# Side-chain swaps in a minibinder for a Propioniciclava protein

The target is a pyridoxamine 5'-phosphate oxidase family protein from Propioniciclava, possibly one domain of it.

Target sequence: MIPGYFVTIDADECLRLLGEGTIGRVAWVSSRGLQVLPVSYTLVGDAVVFTVAEGTILGELSRPTKVAFEVDDLDTQTATGWSVLAQGETTPFAGDKEALKSLPWVPGHQDIPIAVELSFLAGRSVSAESD

Starting binder sequence: SYRERVLEILRGSPGGLSPEEFAELIERSGIKYTAIYFLYLRLLERGFSPETAARILARMIRAKLERDAASGGPVSPREALRILRRIAREEAQ

Computed backbone of the complex, before any changes:
């Protein structure tokens, strides 16, 4: 049992918080061991969407891969904030490409849009204050 | 939005400030609306009524602004939480 310095966040609220974030961390068991890497993302419906570049370790995610995805935001004035853990499997993004306009783009690179349809969400508030 | 939720929480706070005036104080304090919201939920879990929890947070925001002004910049997170704990103890009195 974790001490009483956090509050569990329900799934609807987790989605709302994910919709407010812009950078998260994707984690998976890669060809080079366990990886955790930051990505810019957007939320499309209930799916996390980001792009990967072919030829990078992230490019492995263009094939179906089980991933964890985490977003947090901590207020530096009070050391209080939230963390959302999401899990799912990567698939090619097949939605409206207009949804991708907020994601970074590099001319001359092949960026592959990836969707993670979320099968699990868990959120918690975080605070440095002890009881 | 968390802004809307926090302003609704503070709507009934004593001290005569409108929600818009509280929004200005919060934004000047630099504290994120999500942090205020989750601190409110923690106060509820500790047994404070919604009205008392809102009053504690409103007082904390003002006290932090006064301490920031006196120190020439934002107080540490530890000091900000010390202010919150002091006010919560006073309100539990």

Every structure and outcome here is computed rather than measured, so each statement about binding is a prediction.

1. The first design makes the swap P77A in the binder's fifth helix, where proline rests against target Q77, T78 and A79. The modelled interaction gets stronger, and this becomes the running best. Alanine keeps the contacts with T78 and A79, although binder R42 loses a hydrogen bond to target S127 and binder R85 stops packing against target E129. Alanine may suit the helix better than proline while remaining small enough for the site.

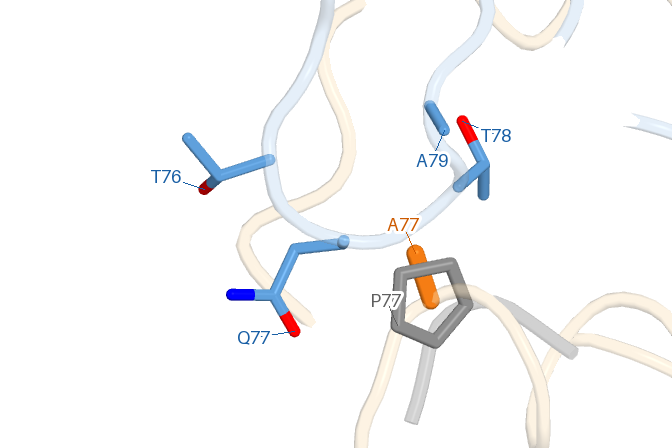
P77A beside target T76, Q77, T78 and A79, with the old side chain gray, the new one orange and target residues blue. Each close-up shows one of several predicted models, with close polar atoms joined by dashes; the description keeps to bonds found in a majority of the models.

2. R5H changes an arginine in the binder's first helix that forms a salt bridge with target E13 but lies near the positive charge of target R16. This design is expected to be a stronger binder and is carried forward. Histidine hydrogen-bonds to E13 and packs against R16. Binder Y2 also reaches R16, and the backbones of binder S29 and G30 gain hydrogen bonds to target Q77. A mostly neutral ring probably satisfies E13 without repelling R16.

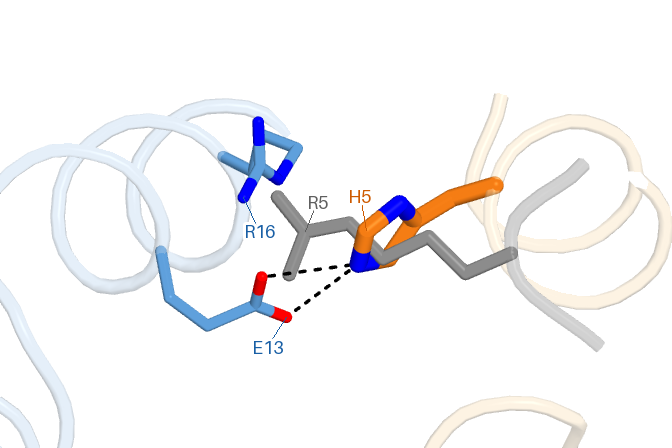
R5H with target E13 and R16, the old binder laid onto the new pose.

3. L39Y replaces a leucine in the binder's third helix that sits against target T78 and T80. The modelled interaction becomes much weaker, and the swap is dropped. No reliable arrangement of the complex emerges, so the new contacts are unknown. Tyrosine may be too long and rigid for the space beside the two threonines.

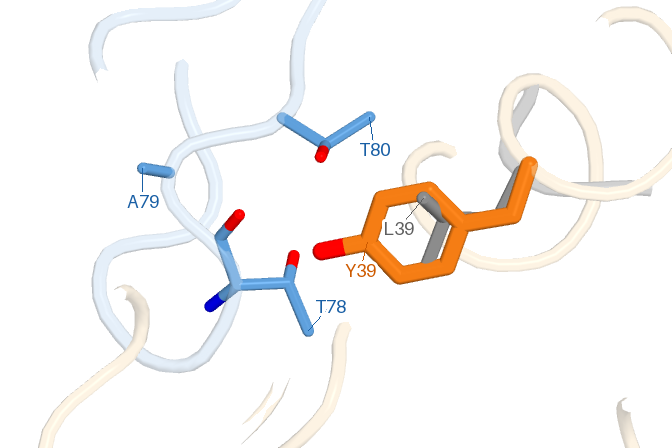
L39Y near target T78, A79 and T80, the variant laid onto the earlier design's pose.

4. Further along the third helix, R42Q replaces an arginine that now only grazes target T80 and S127. A much weaker binder is expected, and the running best stands. Glutamine packs against target Y5, and binder Y37 gains a hydrogen bond to target E13. However, binder H5 loses its hold on target E13 and R16, and binder S29 loses its bond to target Q77. These distant losses suggest that the binder shifts in this setting.

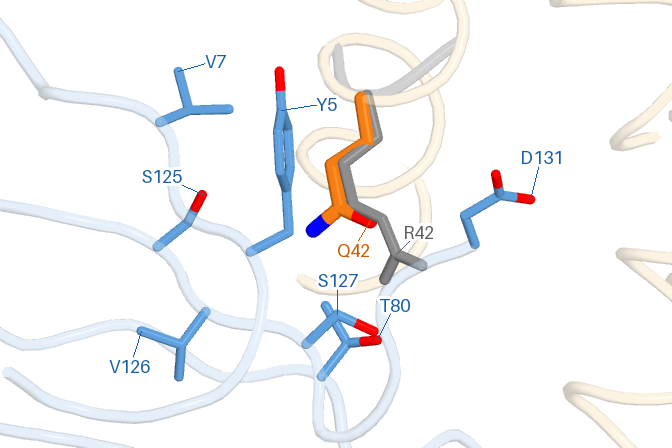
R42Q among target Y5, V7, T80, S125, S127 and D131.

5. This design combines I31E, A35K and K64E. Binder I31, in a loop, contacts target Q77 and T78; A35, in the third helix, lies against target D75 and T80; and K64, in the fourth, hydrogen-bonds to target Q77. The modelled interaction weakens sharply, and all three swaps are discarded. The complex has no dependable pose. Putting charges at two nonpolar contacts and reversing a third residue's charge could each do harm, but their effects cannot be separated.

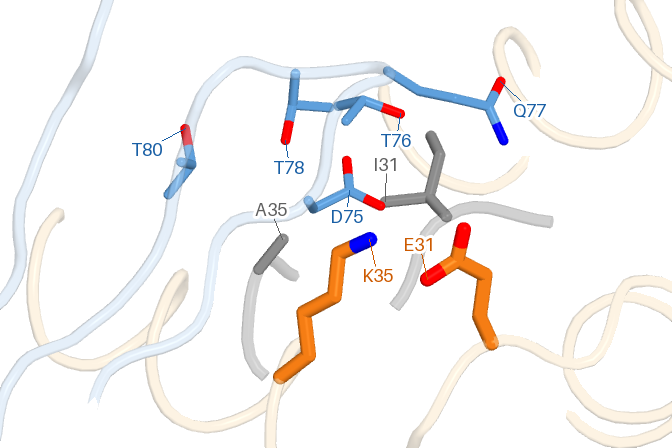
A35K and I31E near target D75, Q77, T78 and T80, the variant laid onto the earlier design's pose.

6. D68L alters an aspartate in the binder's fourth helix that just brushes target Q77. The design is expected to bind far more weakly and is set aside. Leucine makes no lasting target contact. Binder L41 gains packing against target V7, while binder H5 and Y37 lose theirs against target R16 and E13, respectively. The local contacts do not explain so large an effect.

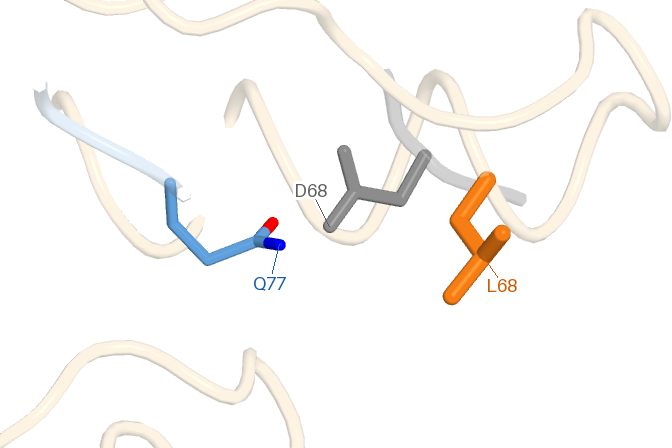
D68L beside target Q77.

7. Y37F is paired with A77E. Binder Y37, in the third helix, lies against target E13, and binder A77 against target T78 and A79. The modelled interaction gets much weaker, so neither swap is kept. No trustworthy pose is found. Glutamate may crowd a site that suits alanine, and phenylalanine lacks a hydroxyl to offer E13, but either could be responsible.

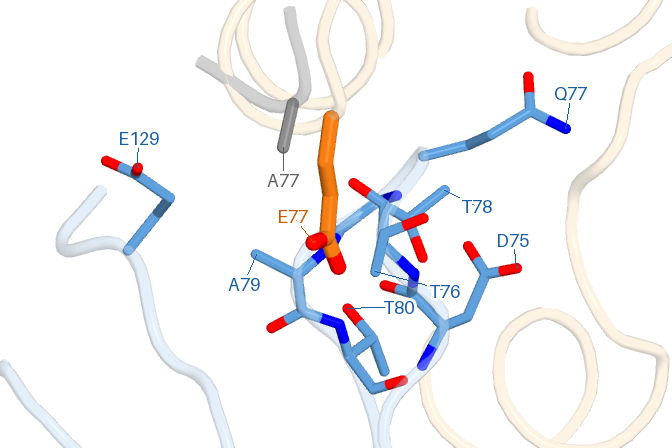
A77E near target Q77, T78, A79 and E129, the variant laid onto the earlier design's pose.

8. R46N replaces a third-helix arginine of the binder that forms a salt bridge with target D131. The prediction is a much weaker binder, leaving the running best unchanged. Asparagine contacts target P3 instead. Binder Y37 gains a hydrogen bond to target E13 and binder R42 one to the backbone of target Y5, but binder S29 and G30 let go of target Q77. The lost bridge may matter in this setting, as may the rearrangement elsewhere.

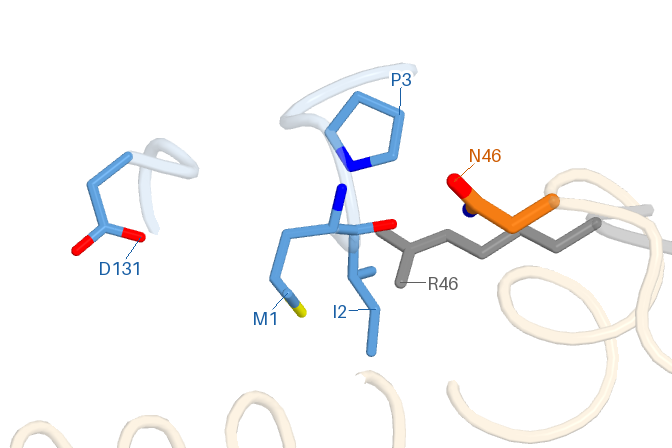
R46N with target M1, I2, P3 and D131.

9. R46E and A77P together change the binder arginine paired with target D131 and the alanine against target T78 and A79. The modelled interaction gets weaker, and the pair is dropped. Glutamate finds no stable partner, while proline resumes its contacts with target Q77, T78 and A79. Binder R78 loses a salt bridge to target E129, and binder Y2 its contact with target R16. Undoing the swap from design 1 probably contributes, though the charge reversal may too.

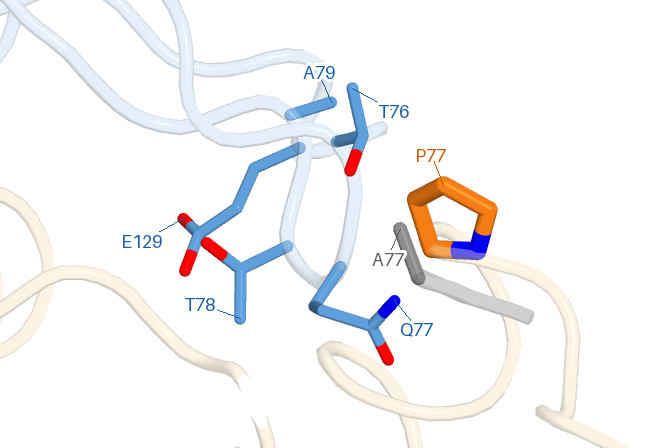
A77P near target T76, Q77, T78, A79 and E129.

10. H5Q exchanges the binder histidine that hydrogen-bonds to target E13 and rests on target R16. This design is expected to be a weaker binder, so histidine stays. Glutamine makes no bond to E13 and scarcely reaches R16, and binder Y2 loses R16 as well. Removing arginine's charge is apparently not enough here; the ring's shape seems to help it engage both neighbors.

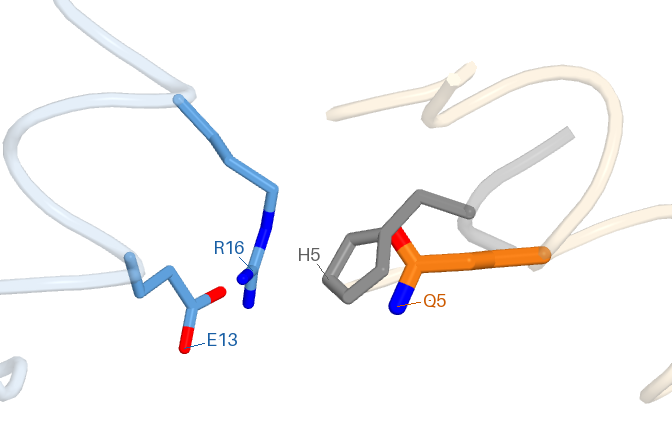
H5Q with target E13 and R16.

11. L10F, F38Q and R42Q are made together. Binder L10, in the first helix, has no regular target contact; F38, in the third, packs against target I9, L17, W82 and S125; and R42 grazes target T80 and S127. The modelled interaction strengthens, giving a new running best. Binder F10 stays off the target. Q38 keeps contact with W82 and hydrogen-bonds to S125, while Q42 bonds to both serines and packs against target V7. Binder K32 gains a bond to the backbone of target L74, binder T34 moves from W82 to L17, and binder S29 and G30 release target Q77. The two amides plausibly suit the serine hydroxyls on this target strand. Since R42Q alone fares badly in design 4, its value appears to depend on the accompanying swaps.

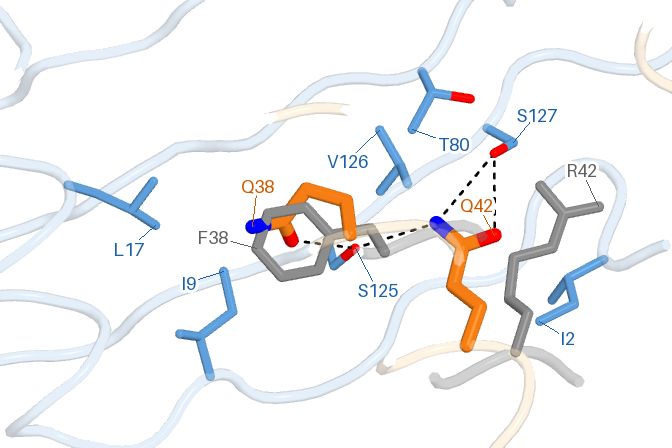
F38Q and R42Q among target I9, L17, T80, S125 and S127.

12. Y40R and I87V change residues in the binder's third and fifth helices, neither in steady contact with the target. A weaker binder is predicted, and both swaps are discarded. The new side chains also stay off the target, but binder K32 loses its bond to the backbone of target L74. The contacts explain little; altered packing within the binder is one possibility.

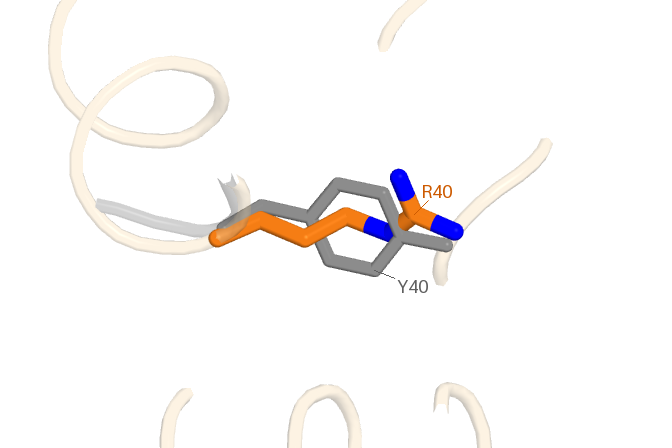
Y40R, with no target residue close enough to be drawn.

13. K32R is combined with Q42M. Binder K32, in a loop, forms a salt bridge with target D73 and hydrogen bonds with target L74 and D75; binder Q42 contacts target V7 and bonds to target S125 and S127. The modelled interaction gets weaker, and the running best is retained. Arginine keeps D73 and D75 but misses L74. Methionine touches both serines without hydrogen-bonding, and binder A35, R78 and L81 each lose a target contact. Unpaired serine hydroxyls are a plausible cost, although neither swap is tested alone.

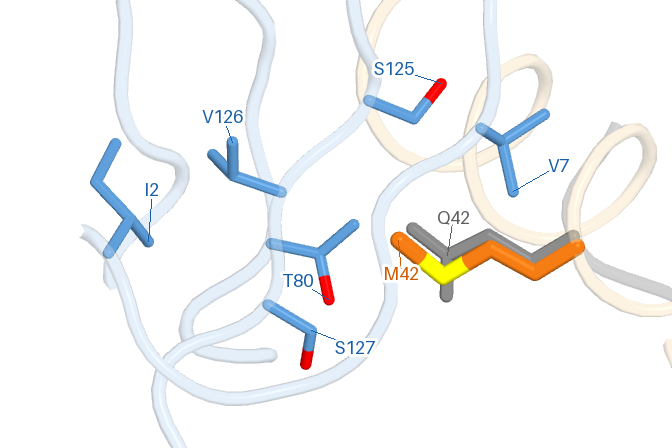
Q42M near target V7, T80, S125 and S127.

14. R46E is paired with M60F, a swap in the binder's fourth helix. Neither old residue holds a steady target contact in the running best. The design is expected to be a stronger binder, and both swaps are carried forward. Binder E46 packs against target Y5 and F60 against target T78. Binder R78, R82 and L81 gain contacts with target S130, though L81 leaves target S127 and binder K32 loses target L74. The added packing may explain the gain, without either swap earning sole credit. Unlike in design 9, R46E now has no salt bridge to break.

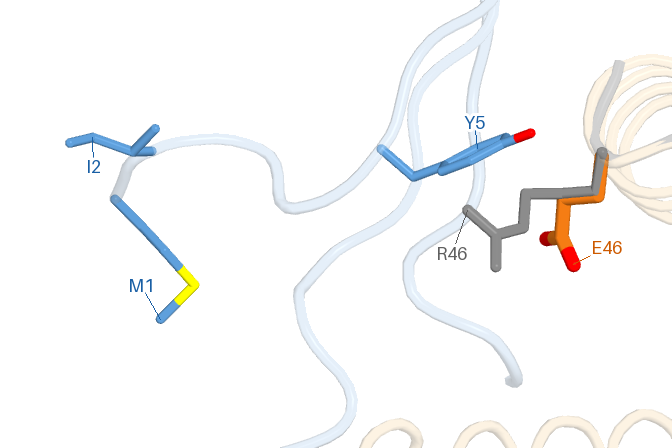
R46E with target M1, I2 and Y5.

15. This design makes Y2F and R85S. Binder Y2, in the first helix, hydrogen-bonds to target E13 and lies against E13, R16, L17 and E20; binder R85, in the fifth, only skims target S130. The modelled interaction weakens, so neither is adopted. Phenylalanine keeps R16, L17 and E20 but loses E13, and serine is as marginal as the arginine. Binder Q38 gains contact with target T80, while binder R78 loses S130. The missing tyrosine hydroxyl is a likely cause, though R85S may contribute.

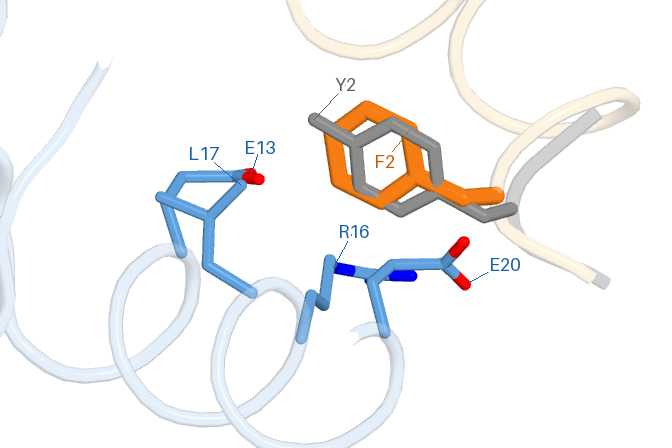
Y2F against target E13, R16, L17 and E20.

16. Q38F accompanies L81R. Binder Q38 packs against target W82 and bonds to target S125, while binder L81, in the fifth helix, contacts target T78, A128 and S130. A far weaker binder is expected, and the running best stands. Phenylalanine contacts target I9, L17, W82 and S125 but cannot form the hydrogen bond, and arginine keeps only T78. Binder H5 loses target E13 and R16, and binder T34 loses L17. As in design 4, F38 alongside Q42 coincides with H5 disengaging, which hints at a poor pairing, although L81R could also account for the drop.

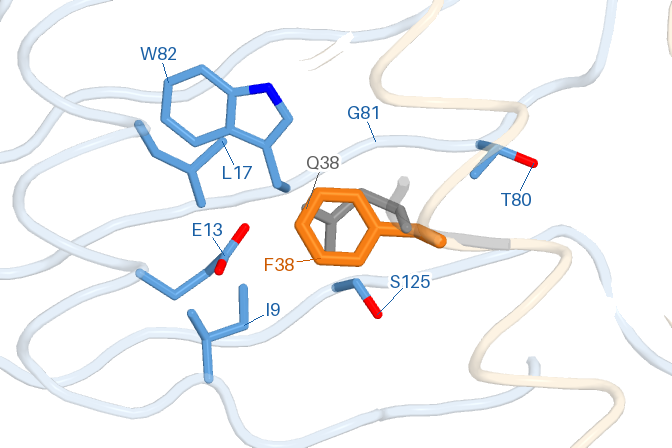
Q38F among target I9, L17, T80, W82 and S125.

The overall best is design 14, which carries R5H, L10F, F38Q, R42Q, R46E, M60F and P77A. It is expected to be a much stronger binder than the starting design, and its interface is modelled with confidence.

Final binder sequence: SYREHVLEIFRGSPGGLSPEEFAELIERSGIKYTAIYQLYLQLLEEGFSPETAARILARFIRAKLERDAASGGPVSAREALRILRRIAREEAQ

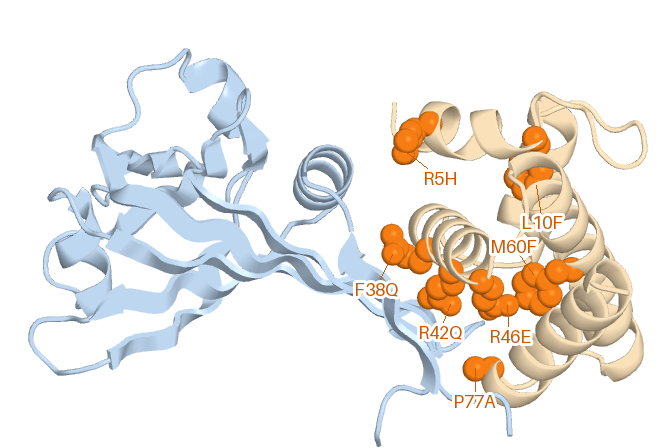
The whole final complex, with the target pale blue, the binder pale orange and side chains that differ from the start shown as orange spheres.

Against the target helix bearing E13, R16, L17 and E20, the predictions favor rings that can both pack and hydrogen-bond: histidine at binder position 5 and, less certainly, tyrosine at 2. Along the target strands, they favor glutamines at binder positions 38 and 42 together, pairing with target S125 and S127 while lying against target W82, V7 and Y5.

Around target D73 to T80, the favored binder has a lysine at 32 for the D73 salt bridge and another at 64 for Q77. Nonpolar side chains cover the rest: I31, A35, L39, F60, L81 and a small alanine at 77. Binder E46 contacts target Y5, though its benefit is seen only alongside F60.

The predictions disfavor tyrosine at binder position 39, proline at 77, leucine at 68, and glutamine at 42 as a lone swap. Designs that put charges at 31, 35, 77 or 81 also fare badly, though always with other swaps present. Even residues with little or no target contact call for care, since changing them can weaken the modelled interaction.